Researcher: The target is a DUF2442 domain-containing protein from Pseudomonadota: MTISATEVRFDPDTMWVHLADGRILGVPLAWFPRLNTAGPEDLAQVQITPYGLHWDTLDEDISVPALLAEVPKLAAE

The starting nanobody, numbered sequentially along its chain, is: QLQLVESGGGLVQAGGSMRLSCAASRNVPIVKMGWHRQAPGKQRELVAKIDFAATKYADSVKGRFTISRDNTKNTVYLQMNSLKVEDTAVYYCAARVFMDEELYWGQGTQVTVSS

The two are predicted to dock like this:
Amino acid sequence: MTISATEVRFDPDTMWVHLADGRILGVPLAWFPRLNTAGPEDLAQVQITPYGLHWDTLDEDISVPALLAEVPKLAAE
Amino acid sequence: QLQLVESGGGLVQAGGSMRLSCAASRNVPIVKMGWHRQAPGKQRELVAKIDFAATKYADSVKGRFTISRDNTKNTVYLQMNSLKVEDTAVYYCAARVFMDEELYWGQGTQVTVSS
Repeated sequence: MTISATEVRFDPDTMWVHLADGRILGVPLAWFPRLNTAGPEDLAQVQITPYGLHWDTLDEDISVPALLAEVPKLAAE
Repeated sequence: QLQLVESGGGLVQAGGSMRLSCAASRNVPIVKMGWHRQAPGKQRELVAKIDFAATKYADSVKGRFTISRDNTKNTVYLQMNSLKVEDTAVYYCAARVFMDEELYWGQGTQVTVSS
């Protein structure tokens, strides 16, 4: 079963990804240099797709399934 | 080490069709895949790419080529219709893996369009 993002919000150093099952992921922007150096206007241009997040002007794609696999592993360790 | 394995190239008559395939050797989270080509005496150019939101095509192939992807197999396809002699080139598969800035390349497959 694939869980999709429903909403994305930004703090200065964190991207908050809301998931369809109610979870919220806190993703450090530092993990993604093109997002970390982008201004708020460019960050706001995110497209939510069934596979993940896409920024056309920043040429960045973030896999939600891969984030879910990486975040639990990092937290458990 | 991730390898991209291309197939489907060869000789085809002008006006014909050909389908290229490219599969990743490992099940890794690939966020972008695409095809580039290099004709004799020319620089390598983007032909088509596919990411999560959209497909993009070089102007010279729009309406004739279609890129598609099977995310469950980490495989990308290029359907080439109405082929022209000008499409003759070595076609390279390319991929970008999630959280990796490096672009991975296949070894290339020759496509030759005869008049």

Modeller: All structures and effects discussed here are computed predictions, plausible but untested by experiment.

Researcher: What does F52L in the binder's CDR2 do?

Modeller: Predicted affinity stays about level, so the start remains the incumbent. Leucine still packs against target G52, D61 and I62, but gives up packing with T49, Y51 and S63. It keeps the backbone hydrogen bond to target D61 and adds one to T49, while binder K32 loses its salt bridge to D61. Gains and losses may cancel.

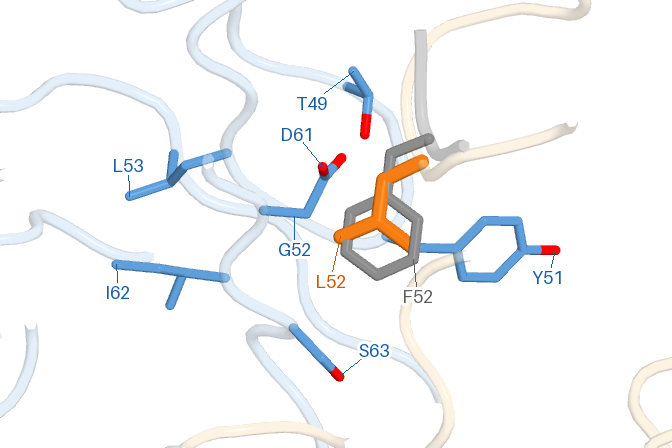
F52L beside target T49, Y51, D61 and I62, with the old side chain gray, the new one orange and target residues blue. Each close-up shows one of several predicted models, with close polar atoms joined by dashes; only those that persist from model to model count as bonds in the text.

Researcher: And K56R, also in CDR2?

Modeller: It is expected to make little difference, and is not kept. Either positive side chain forms a salt bridge with target D56. Elsewhere, binder R96 loses its bridge to target D59.

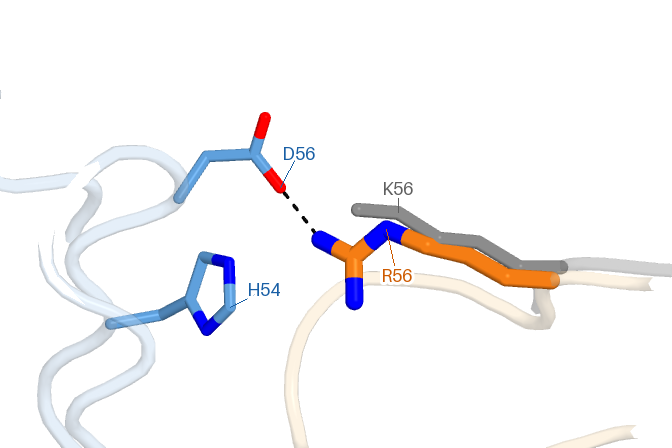
K56R with target H54 and D56.

Researcher: What about D100G in CDR3?

Modeller: Predicted affinity falls sharply. Binder D100 has no consistent partner on the target, so lost contacts don't explain why this mutant cannot be placed reliably. Glycine may change the shapes the loop prefers.

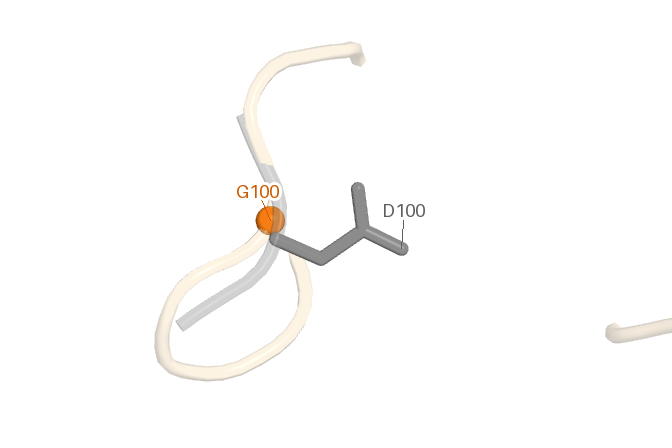
D100G, overlaid on the incumbent's pose.

Researcher: Suppose K56R is paired with K49I in CDR2.

Modeller: That is expected to hurt badly, leaving no dependable binding pose. Since K56R alone is neutral, suspicion falls on K49I or the combination. Binder K49 only grazes target D59, though its positive charge may suit that acidic neighbourhood.

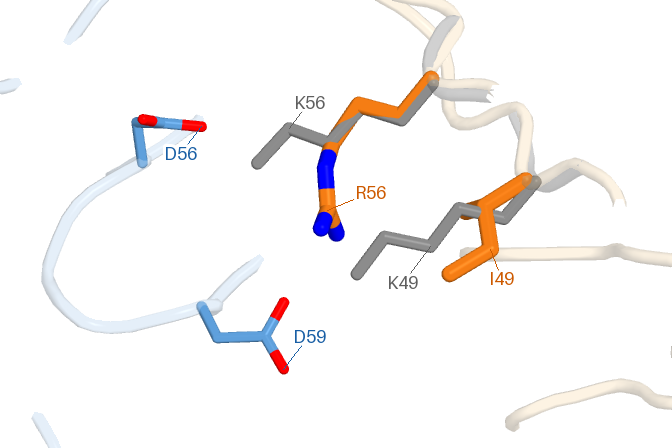
K49I and K56R on the incumbent's pose, with target D56 and D59.

Researcher: How do R96Y and E101R fare in CDR3?

Modeller: They are predicted to diminish binding greatly. In the incumbent, binder R96 forms a salt bridge with target D59, and binder E101 forms one with target R34. The mutant's placement is uncertain, but removing one charge and reversing the other plausibly spoils both pairings.

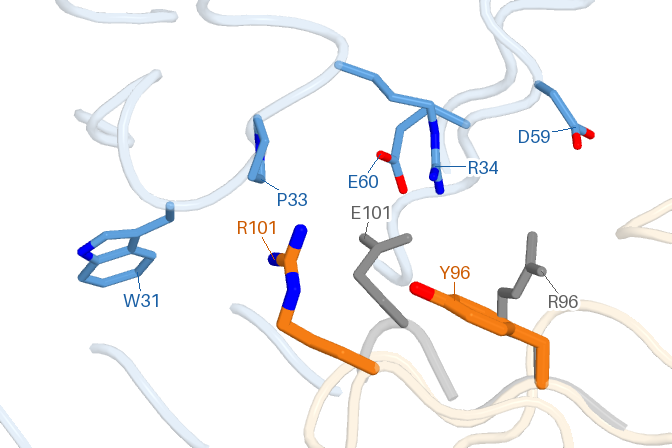
R96Y and E101R on the incumbent's pose, near target R34, D59 and E60.

Researcher: What if F52L and D100G come together?

Modeller: Predicted affinity rises, and this mutant becomes the incumbent. Binder L52 makes backbone hydrogen bonds to target T49 and D61 and packs against G52, D61, I62 and S63, while binder G100 just brushes target R34. Binder R96 gains a hydrogen bond to the backbone of target D59, and binder E101 now rests against target P33, although binder K32 and D51 lose some contacts. Neither edit helps alone, so the loops seem coupled: perhaps the smaller leucine allows a fit that suits the altered CDR3.

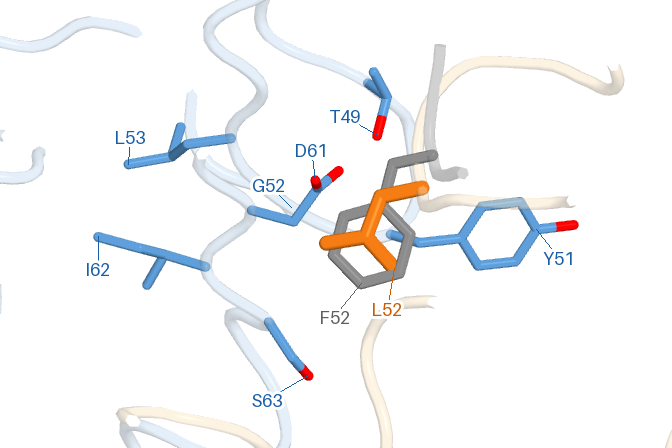
F52L among target T49, G52, D61, I62 and S63.

Researcher: From there, what do D51H and R96Y do?

Modeller: They are expected to hurt severely, and no clear pose emerges. Binder D51 sits near the like-charged target D61, so replacing it might ease repulsion. Tyrosine, however, cannot reproduce binder R96's salt bridge to target D59. That is a likely cost, though the edits aren't separated.

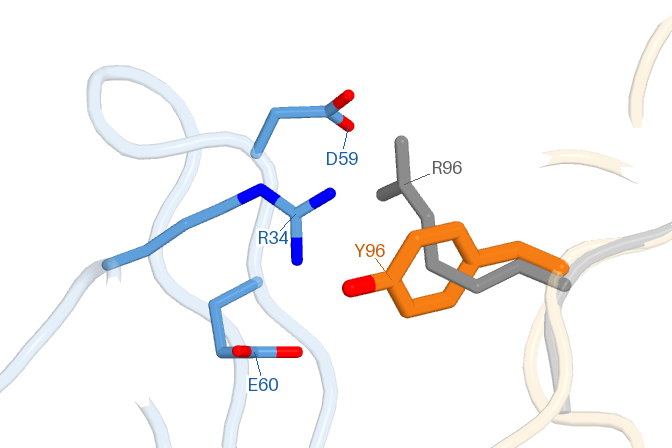
R96Y on the incumbent's pose, with target R34, D59 and E60.

Researcher: And D51N, F98S and E101V together?

Modeller: Predicted affinity falls steeply, with no trustworthy pose. In the incumbent, binder F98 lies against target F32, A66, L67 and E70, a largely hydrophobic patch that a small polar serine would cover poorly. The other edits may contribute, as binder E101 contacts target P33 and R34.

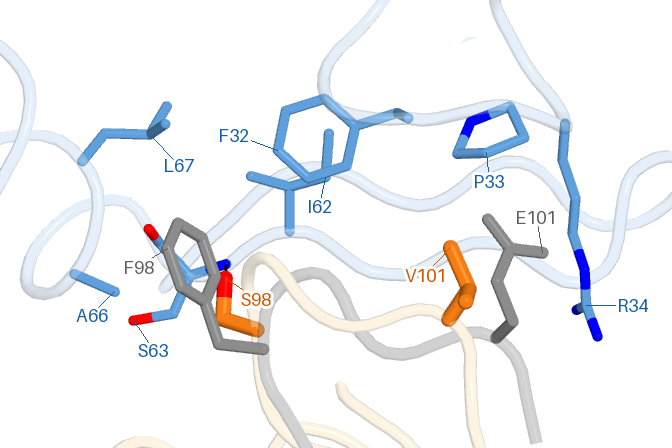
F98S and E101V with target F32, P33, R34, A66 and L67.

Researcher: What about R96D with E101I?

Modeller: The pair is predicted to diminish binding strongly. The new contacts are uncertain, but aspartate would face target D59 with a like charge where arginine offers an opposite one. Isoleucine also removes a negative charge near target R34.

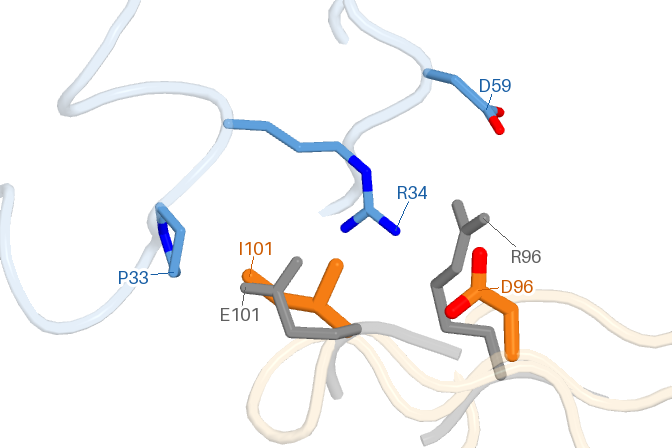
R96D and E101I on the incumbent's pose, beside target P33, R34 and D59.

Researcher: How does L103D in CDR3 do?

Modeller: It is predicted to boost binding greatly, and joins F52L and D100G in the incumbent. Neither leucine nor aspartate makes a lasting target contact here, so the contacts offer no explanation. An indirect effect on the shape of CDR3 is possible.

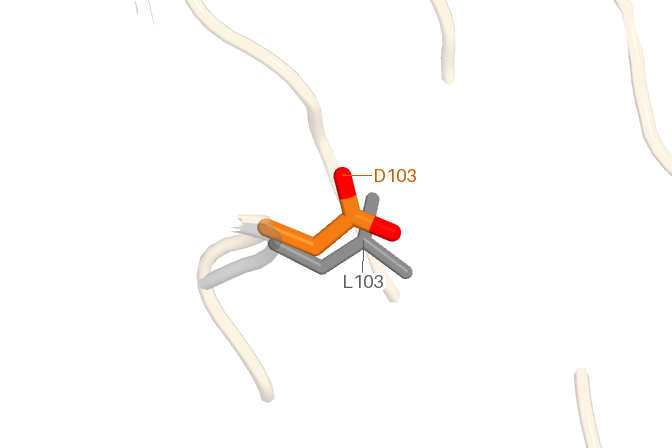
L103D, with no target residue near enough to draw.

Researcher: What happens with K49D and F98Y?

Modeller: Predicted affinity falls a long way, and the binder has no settled placement. K49D puts a negative charge near target D59, while F98Y adds a hydroxyl at the hydrophobic patch around target F32 and L67. Either could be responsible.

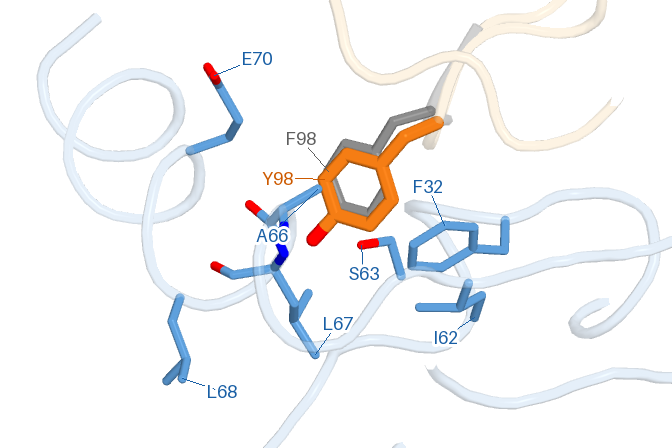
F98Y on the incumbent's pose, among target F32, A66, L67 and E70.

Researcher: And R96G with E101R?

Modeller: They are expected to hurt a great deal. Glycine has no side chain to reach target D59, and arginine at binder position 101 would bring positive charge toward target R34. Without a reliable pose, that reading is an inference from the incumbent.

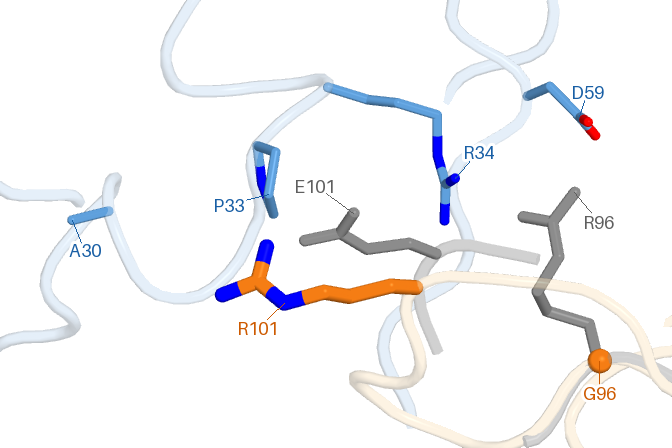
R96G and E101R on the incumbent's pose, with target P33, R34 and D59.

Researcher: What does L52F do, restoring the original residue?

Modeller: It is predicted to diminish binding drastically, with no convincing pose. The incumbent's L52 packs against target D61, I62 and S63 and makes backbone hydrogen bonds to T49 and D61. Phenylalanine does as well as leucine when the binder has D100, yet both mutants combining it with G100 fare badly. The preference at position 52 therefore seems to depend on CDR3.

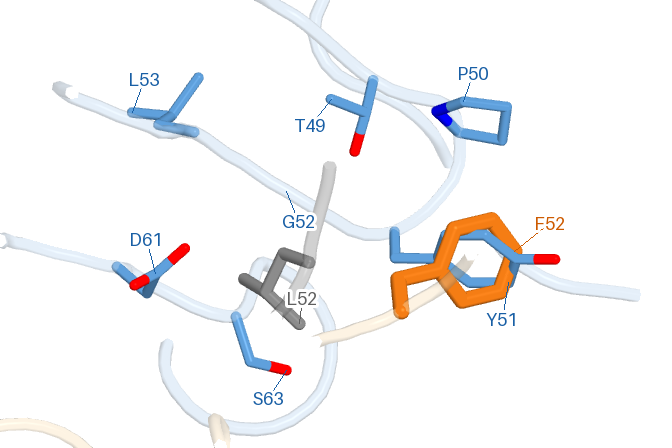
L52F on the incumbent's pose, near target T49, Y51, D61 and S63.

Researcher: How about D51S, A53Q and R96D?

Modeller: Predicted affinity falls heavily, and the pose is unresolved. Binder D51 and A53 both sit against target H54 in the incumbent, where a longer glutamine might crowd. R96D again sets an acid opposite target D59. The blame can't be divided among them.

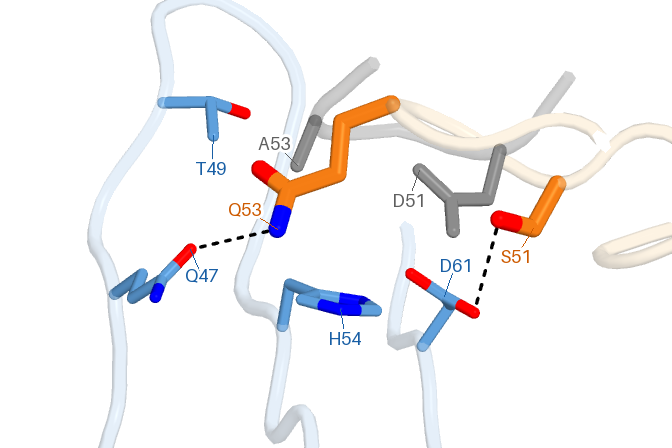
D51S and A53Q with target Q47, T49, H54 and D61.

Researcher: What about P29L in CDR1, with R96K and F98V?

Modeller: That set is expected to hurt markedly, leaving the placement in doubt. Binder P29 and F98 both touch target A66 and E70 in the incumbent. Leucine lacks proline's rigidity, and valine offers less surface than phenylalanine. Lysine keeps arginine's charge but has fewer hydrogen-bond donors, and this mutant can't tell us whether it would serve alone.

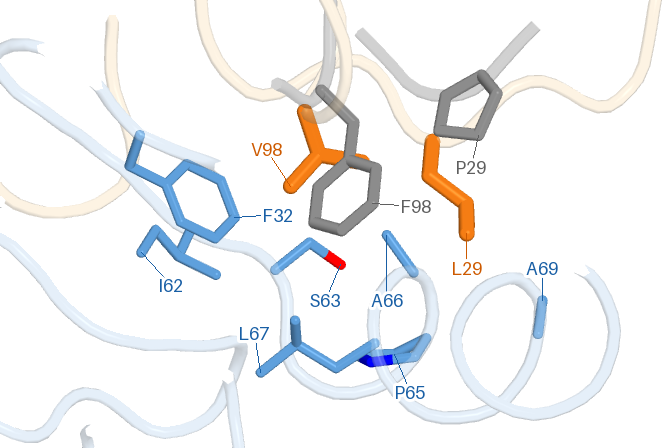
P29L and F98V beside target F32, I62, A66 and L67.

Researcher: And A54G, E101T and E102D?

Modeller: Together they are expected to help, and all three enter the incumbent. Like the glutamate before it, binder T101 packs against target P33 and makes a backbone hydrogen bond to R34, so those contacts need no negative charge. Binder positions 54 and 102 have no persistent target contact before or after. The contacts don't explain the gain, and no single edit can take the credit.

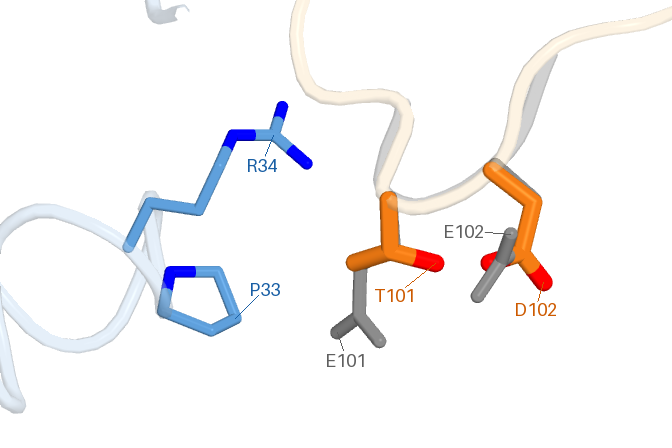
E101T and E102D with target P33 and R34.

Researcher: What does V31W in CDR1 do?

Modeller: Predicted affinity falls sharply, and no reliable pose remains. Binder V31 packs against target D61, which binder L52 also engages. Tryptophan is probably too bulky for that space.

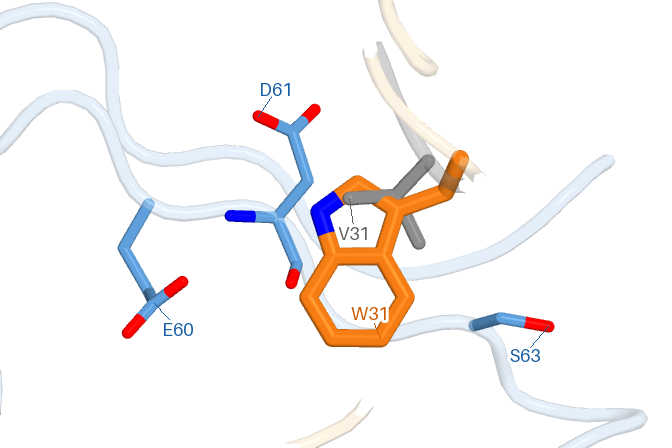
V31W on the incumbent's pose, near target E60, D61 and S63.

Researcher: Which design is best overall?

Modeller: The incumbent carrying F52L, A54G, D100G, E101T, E102D and L103D. It is predicted to bind far better than the start, and its interface is modelled with confidence. Its sequence is: QLQLVESGGGLVQAGGSMRLSCAASRNVPIVKMGWHRQAPGKQRELVAKIDLAGTKYADSVKGRFTISRDNTKNTVYLQMNSLKVEDTAVYYCAARVFMGTDDYWGQGTQVTVSS

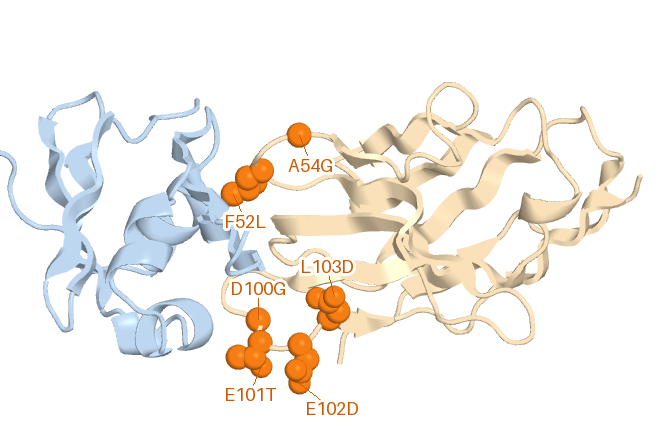
The whole final complex, with the target pale blue, the binder pale orange and side chains that differ from the start as orange spheres.

Researcher: So what does this target want from a binder?

Modeller: The predictions favor compact nonpolar side chains along the target's strands: binder V31 against target D61, binder A53 against target H54, and binder L52 packing on target Y51, G52, D61 and I62, with backbone hydrogen bonds to T49 and D61. Larger hydrophobic residues suit the neighbouring patch, where binder F98 covers target F32, A66 and L67, and binder M99 meets target W31 and F32.

They also favor positive charge facing target D59, supplied by binder K32 and R96. Target R34 is held through backbone hydrogen bonds with binder G100 and T101, but that glycine is favored only alongside L52. Binder D103 is strongly preferred to leucine despite making no steady contact, and G54, T101 and D102 are supported as a group.

The clearest things to avoid in the binder are tryptophan at 31 and F52 combined with G100. Replacing K49, R96 or F98, or putting arginine at 101, also looks unfavorable, though that evidence comes entirely from mutants with several edits.